A phenylalanine, flanked along its strand by a second phenylalanine and a tyrosine, marks the centre of the site on this target, a pili assembly chaperone N-terminal domain-containing protein from an unclassified Luteimonas. All structures and binding effects described here are computed, not measured.

Target sequence: MPPLPGRLPPFAHVRRWLLAAGLALATTAAPAANSLLIWPVNPTIRHGEQATALWIENQGRTTAHLQLRVFEWHQVDGEDDYRPQQDVVGSPPMTRIAPGQRQLVRLTRTTPTPVARELAYRIVVDEIPVQAAEEAPAGTPVGVRFQFRYSIPLFVRGEAAGRDGPQLAWELQQRDSGTFLVVHNRGPRHARLTGLGFRRPGGAHVPLENAQLGYVLAGSFARWPLANATQADGALEAHVDDHRRTRTIPPVQAPGR

Starting minibinder, 85 residues: MEIELRISVDEDEVIIKFDVDSILSGGRFLEAEFRSPETEVEEKSRRGSAELEIRDKDKKRFLIIIEIEDDRLRVRVIVRRRRRR

A model of the two together, with the target as the first chain:
Amino acid sequence: MPPLPGRLPPFAHVRRWLLAAGLALATTAAPAANSLLIWPVNPTIRHGEQATALWIENQGRTTAHLQLRVFEWHQVDGEDDYRPQQDVVGSPPMTRIAPGQRQLVRLTRTTPTPVARELAYRIVVDEIPVQAAEEAPAGTPVGVRFQFRYSIPLFVRGEAAGRDGPQLAWELQQRDSGTFLVVHNRGPRHARLTGLGFRRPGGAHVPLENAQLGYVLAGSFARWPLANATQADGALEAHVDDHRRTRTIPPVQAPGR
Amino acid sequence: MEIELRISVDEDEVIIKFDVDSILSGGRFLEAEFRSPETEVEEKSRRGSAELEIRDKDKKRFLIIIEIEDDRLRVRVIVRRRRRR
């Protein structure tokens, strides 16, 4: 596994095979070689709280070996940036979970002072590869290994984030490498965007292929490449967080007079 | 939450990236990177579940099942051998 993924390299070919019927009919579920249950999928440390918990249960047949690390998460020049940090400790940093057992993971702030602005982190849970001489899961062919990495957002809620949501506005930026859509968040809470795209007058909402999911952290901005500026025609819309309805994101206002 | 699955078959490698929100809506995996043109990946998705079958040219099969229910993520890997008769 790479040390800490930021963004993956430029997208490789995504292959979608419309063979669902053919795929499903050939296979019946066998006992799982590896099986993890993780919850909750969106842990949060509320404003004024010092910790939260994450559970990992091994429902497989072999011992799971896991490493936990917590990175500070920023958006620098519109792109994700992960940094080592000591403000939130995940414990234990390494664990072995026998079949049928579960591990409590504590995410604990090292300072008692509540934060004013929401802070963002990533809890990275890596499966550590089994040594060649160690027992492989039953039925695993020789020369096959599986490594899962879970990158779990962790937010430490700031003072205003409990009452105020994201405040989004978009603009276009022209760079040497092309045109970009930029979404700013001036609010005290992050926004999780899905289906980011434009709706032309009288038309359907058309999500951008390269912006199906994105975060805009509190007080930050994120950017996505556009093929050309004509893609930015109409109203910018997205699903924000868990809302079912799309929301319109206004363009940035001209600089003040 | 993002899930990155790295599968190594001898010297070949397949990297597949999922997102919890895509799975909850019955959507597709976010991206896939293949380092071998001989490895095939087939996806079956429905709300709250993604199933992925991975085959190599040696007829080894791996079924990956990702399920989300009640704020719980379950990931299962099932190894199948298609060359048995």

The binder's first strand pairs with target Gly143 to Ser151, and its last with target Ala33 to Val41. Both turn side chains toward the target's aromatic row of Phe146, Phe148 and Tyr150. Substitutions are always in the binder, and each mutant is compared with the template, the best design so far.

## Positions 20 and 79

Val20, grazing target Val41, becomes Tyr, and Val79, against target Gly139 and Thr140, becomes Asn. Predicted binding shows parity with the template, which stays. Tyr20 packs on target Val41 and Asn79 hydrogen-bonds to the target Gly139 backbone, perhaps offsetting lost packing.

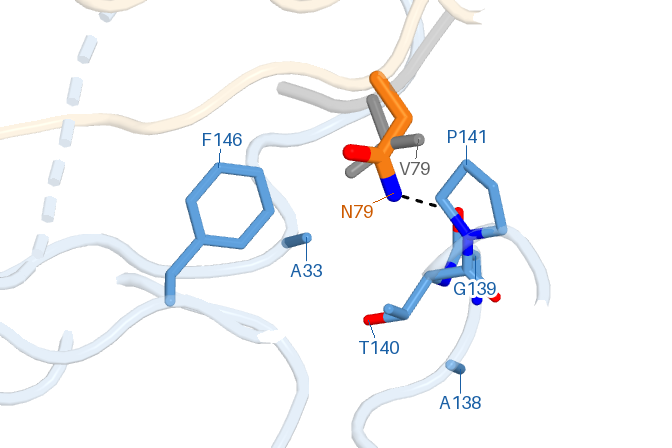
Val79 to Asn near target Gly139 and Thr140, with the old side chain gray, the new orange and target residues blue. Here and below, any dashes link polar atoms that lie close in one sampled model; the description keeps to bonds found in a majority of the models.

## Position 5

Leu5, resting on target Phe148, changes to His. Modelled binding is weaker than the template's. His5 still meets that ring, but the pose shifts and binder Ile3, Val9 and Phe62 lose nonpolar contacts. A polar imidazole probably suits this surface less than leucine.

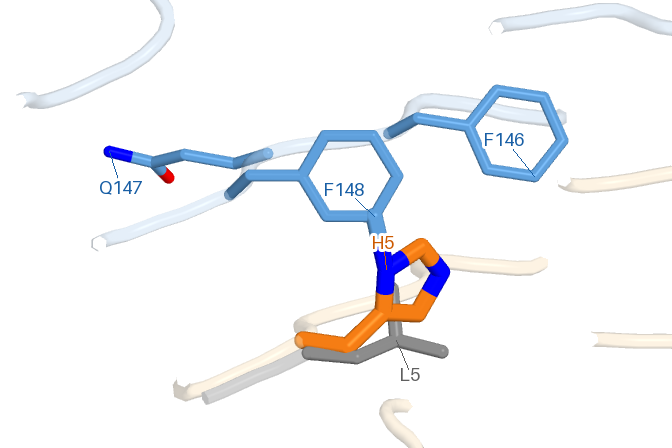
Leu5 to His beside target Phe146 and Phe148.

## Position 21

Asp21, a helix residue salt-bridged to target Arg192, changes to Glu. Predicted binding improves, and this mutant becomes the template. Glu21 keeps the bridge despite nearing target Asp242, while binder Met1 moves onto target Asn42, Pro153 and Phe155. The longer side chain may permit a better seating.

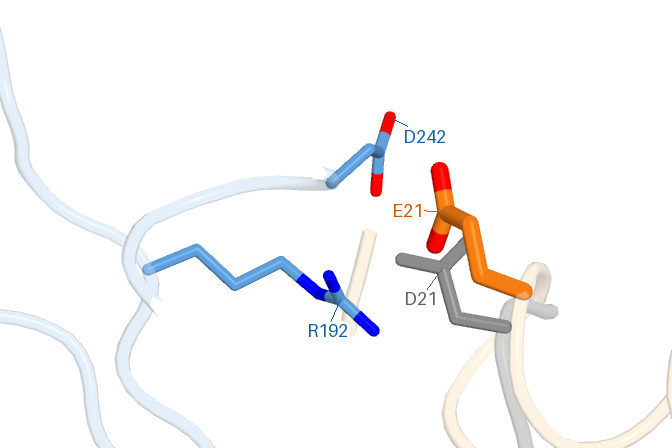
Asp21 to Glu with target Arg192 and Asp242.

## Position 81

Arg81, a loop residue without a steady partner, changes to Glu. Per the model, this probably impairs recognition. Glu81 only brushes target Pro141, and binder Asp10 and Leu73 lose some packing. These contacts do not clearly explain the decline.

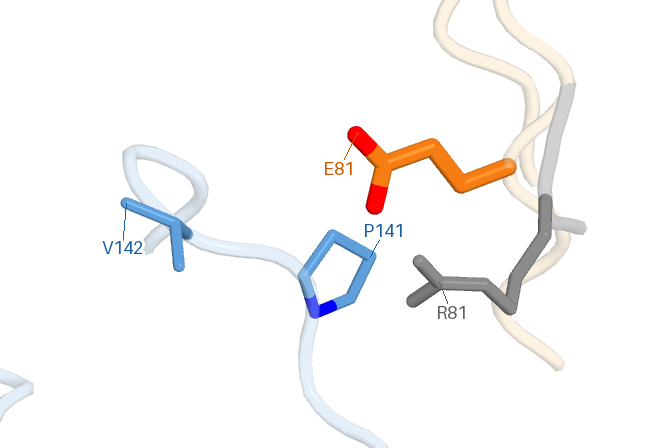
Arg81 to Glu near target Pro141 and Val142.

## Positions 8, 73 and 77

Ser8 to Phe, Leu73 to Glu and Val77 to Thr come together. Ser8 pairs with the target Gln147 backbone, Leu73 packs on target Val41 and Tyr150, and Val77 on target Phe146 and Phe148. In the model, the mutant appears worse at binding. It takes a different pose, with Phe8 paired to target Arg145, Glu73 to Val41 and Thr77 to Leu36. Glu73 loses leucine's packing, plausibly because a carboxylate resists burial.

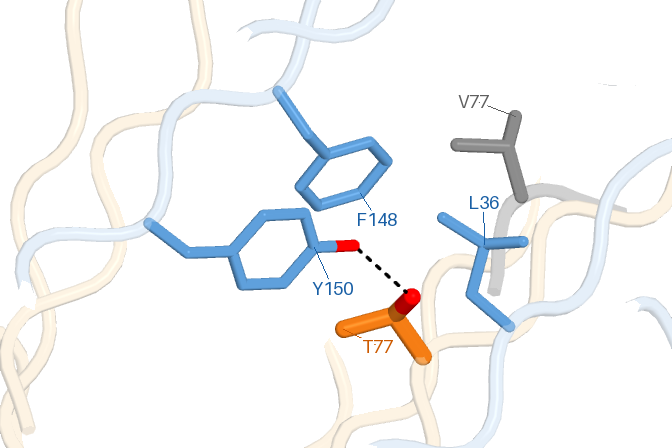
Val77 to Thr with target Leu36, Phe148 and Tyr150.

## Positions 8 and 73

Ser8 to Phe and Leu73 to Glu recur, altering the same strand contacts while Val77 remains. Predicted affinity decreases sharply. The pose again differs, and Glu73 is again off target Tyr150. This pair is therefore harmful without Thr77, which seems to have softened the previous loss.

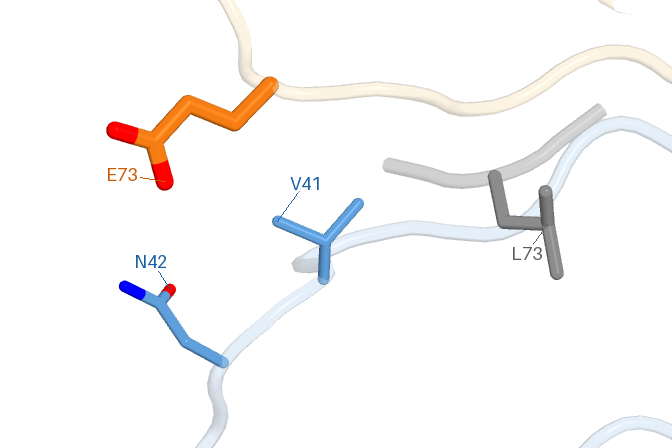
Leu73 to Glu near target Val41 and Asn42.

## Positions 4, 19 and 32

Glu4, paired with target Ser151, becomes Asp; Asp19, salt-bridged to target Arg192, becomes Asn; and Ala32, backbone-bonded to target Arg16, becomes Ser. The computed result is a loss against the template. Asp4 pairs with target Arg149, Asn19 lacks the bridge, and Ser32 has no steady contact. Any of these could contribute.

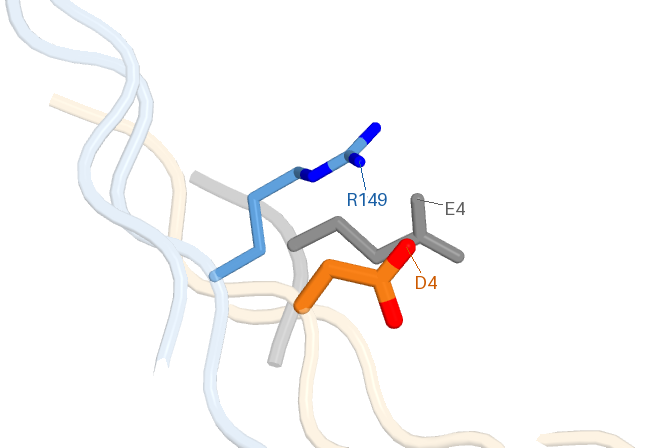
Glu4 to Asp beside target Arg149.

## Positions 13, 34 and 76

Glu13 to Lys, Phe34 to Met and Arg76 to Leu replace residues that respectively have no steady partner, graze target Val14 and pack on target Ala32. Predicted binding is weaker than the template's. Leu76 lies on target Ser35, the other two make no lasting contact, and the pose shifts. No single cause emerges.

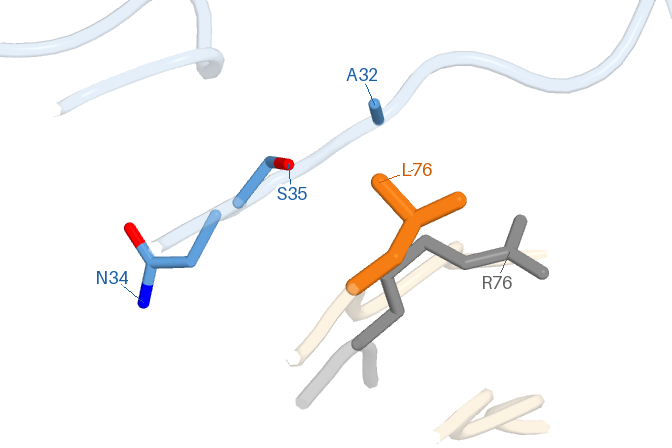
Arg76 to Leu with target Ala32, Asn34 and Ser35.

## Positions 2, 7 and 30

Glu2, salt-bridged to target Arg122, becomes Gln; Ile7, on target Phe148, becomes Leu; and Leu30, on target Leu213, becomes Tyr. Modelled binding improves, giving a new template. Gln2 pairs with the target Ser151 backbone, Leu7 meets target Phe146, and Tyr30 has no steady contact. Binder Ile3 regains target Phe148, so the first strand may fit better, though no substitution can be credited alone.

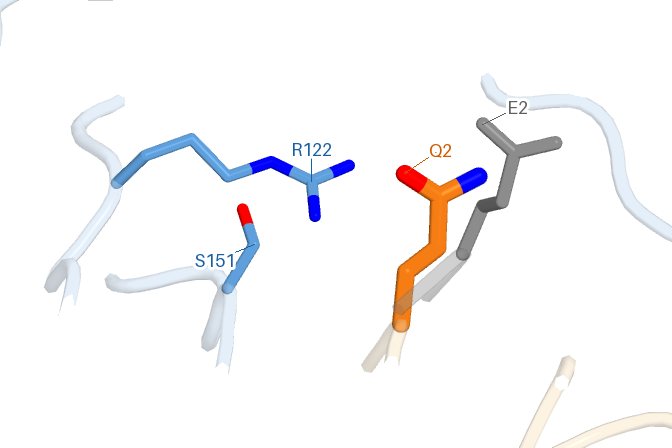
Glu2 to Gln with target Arg122 and Ser151.

## Positions 19 and 77

Asp19, now against target Leu213, becomes Trp, and Val77, against target Asn34, Phe146 and Phe148, becomes Thr. The pair probably enhances recognition in the model and is carried forward. Trp19 spans target Gln212 and Leu213, while Thr77 keeps the aromatic packing and adds a hydrogen bond to the target Asn34 backbone. The broad indole and the valine-shaped but polar threonine may both help.

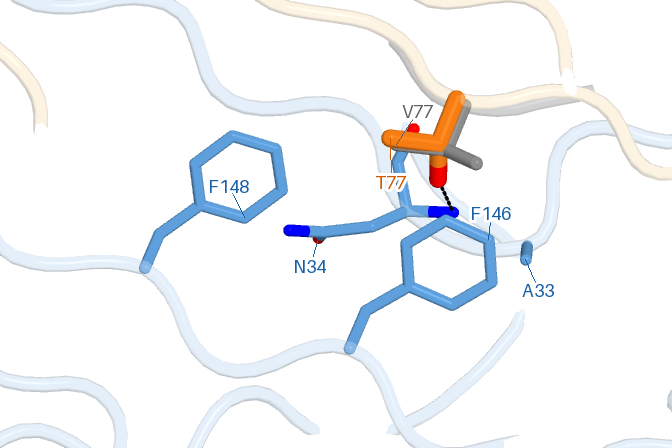
Val77 to Thr among target Ala33, Asn34, Phe146 and Phe148.

## Position 54

Ile54, which has no steady target contact, changes to Val. The modelled binder appears no better or worse, and the template stands. Val54 also lies away from the interface, where losing a methyl group presumably matters little.

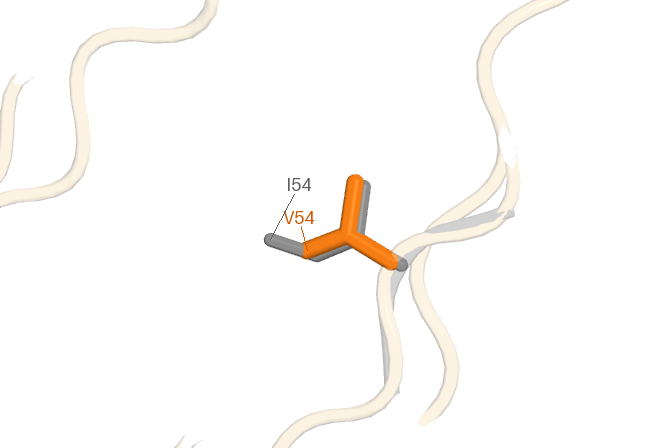
Ile54 to Val, with no target residue close enough to draw.

## Positions 2 and 51

Gln2, paired with target Ser151, becomes Ser, and Glu51, without a steady partner, becomes Thr. Predicted affinity is maintained, and the template is kept. Thr51 stays clear and Ser2 preserves the pairing, which needs only backbone atoms.

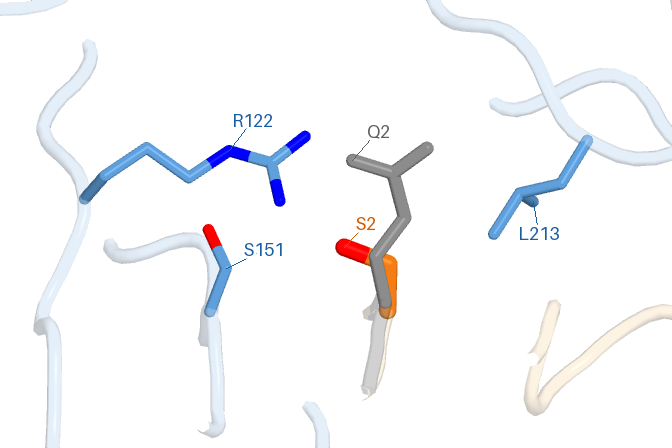
Gln2 to Ser near target Arg122, Ser151 and Leu213.

## Position 25

Ser25, hydrogen-bonded to target Thr194 and touching target His239, changes to Tyr. The computed result is parity, so Ser stays. Tyr25 packs on both and bonds to the target Asp242 backbone, apparently an even trade.

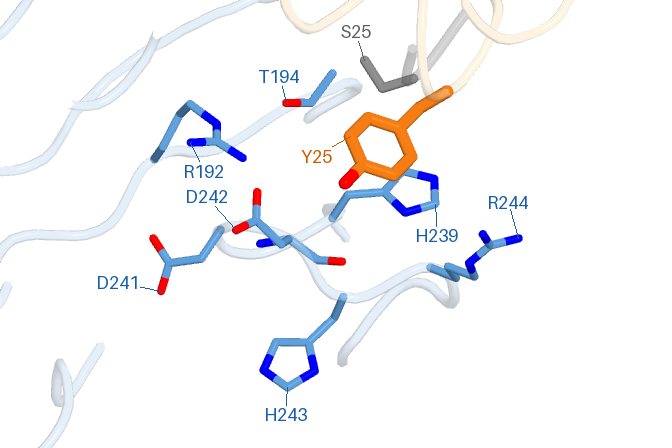
Ser25 to Tyr with target Thr194, His239 and Asp242.

## Position 6

Arg6, paired with the target Gln147 backbone, changes to Asn. Modelled binding is on par with the template, which is retained. Asn6 pairs identically, suggesting that the charge is dispensable.

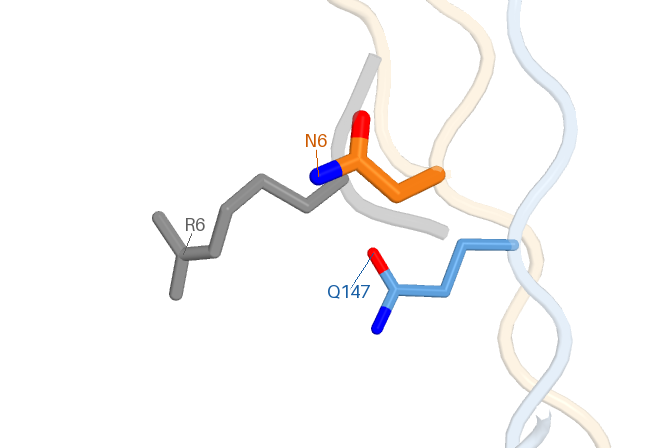
Arg6 to Asn beside target Gln147.

## Positions 64, 73 and 81

Ile64 to Val and Arg81 to Glu, both at positions without steady contacts, accompany Leu73 to Glu, which replaces a residue on target Tyr150. Predicted binding deteriorates. Val64 grazes target Phe148, Glu81 finds no partner, and Glu73 again exchanges its pairing with target Ile38 for Val41, leaving Tyr150. Glu73 is a suspect, but Glu81 was unfavorable alone.

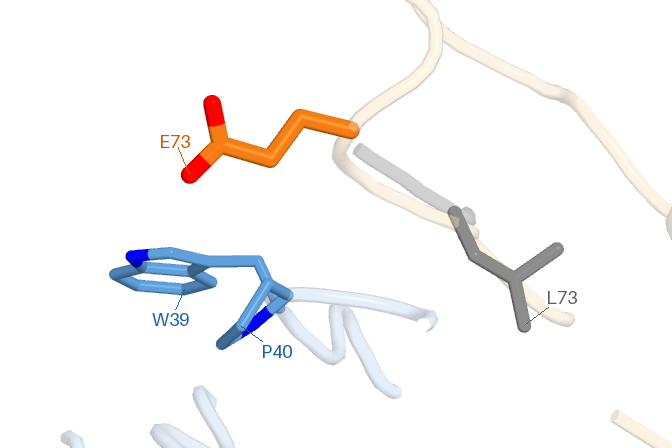
Leu73 to Glu near target Trp39 and Pro40.

## Positions 3 and 28

Ile3, on target Phe148 and Tyr150, becomes Val, and Arg28, on target Gln212, becomes Tyr. Per the model, recognition is probably severely impaired. Val3 reaches only Tyr150, while Tyr28 and binder Trp19 both lose Gln212. Weakening both patches together may explain the size of the drop.

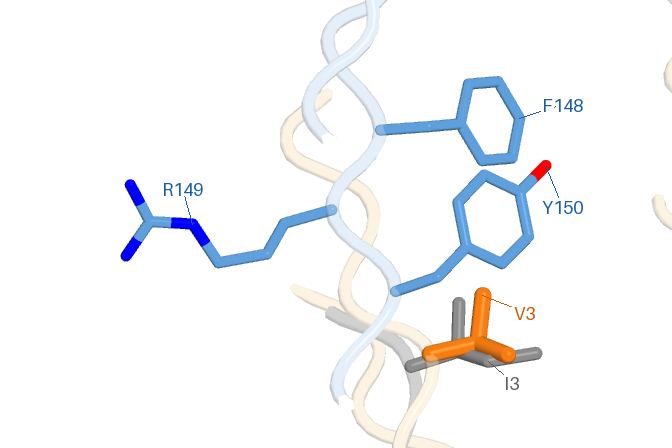
Ile3 to Val beside target Phe148 and Tyr150.

## Positions 1, 62 and 73

Met1, on target Val41 and Ile152, becomes Trp; Phe62, on target Val144 and Phe146, becomes Leu; and Leu73, on target Tyr150, becomes Ile. The mutant appears far worse at binding in the model. It has no reliable placement, so new contacts cannot be read, though reshaping several nonpolar anchors may spoil the fit.

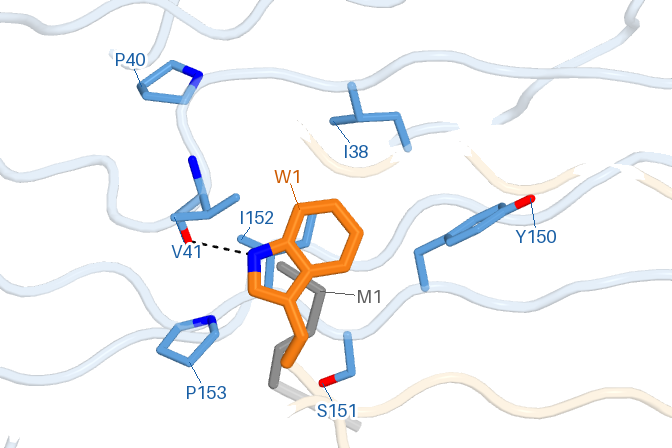
Met1 to Trp near target Val41, Tyr150 and Ile152.

## The design and its target

The best design carries Glu2 to Gln, Ile7 to Leu, Asp19 to Trp, Asp21 to Glu, Leu30 to Tyr and Val77 to Thr. It is predicted to bind far better than the start, with a confidently modelled interface.

Final sequence: MQIELRLSVDEDEVIIKFWVESILSGGRFYEAEFRSPETEVEEKSRRGSAELEIRDKDKKRFLIIIEIEDDRLRVRTIVRRRRRR

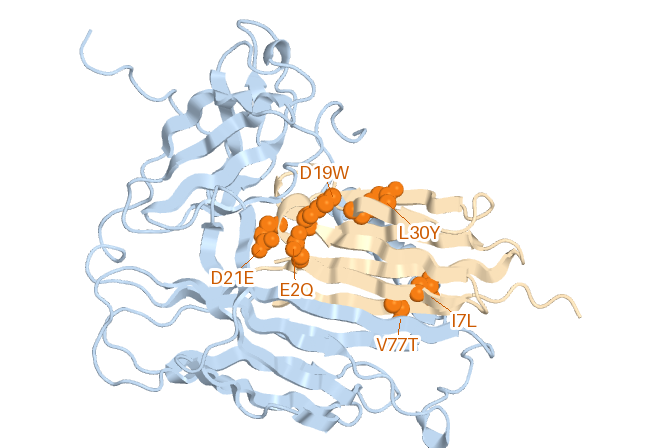
The final complex, with the target pale blue, the binder pale orange and side chains that differ from the start as orange spheres.

The predictions favor two binder strands that pair with the target's backbone and cover Phe146, Phe148 and Tyr150 with largely nonpolar side chains: binder Ile3, Leu5, Leu7, Phe62, Leu73, Val75 and Thr77, whose hydroxyl also reaches the backbone. Binder Met1 covers target Val41 and Ile152. At the neighbouring patch, the favored design sets Trp19 and Arg28 against target Gln212, and Glu21 against target Arg192. Binder positions 2, 6, 25 and 54 tolerate the alternatives tried.

The predictions disfavor His at binder position 5 and Glu at 81. They also caution, from combined substitutions only, against burying charge at 73, shortening 3 while replacing Arg28, and reshaping 1, 62 and 73 together.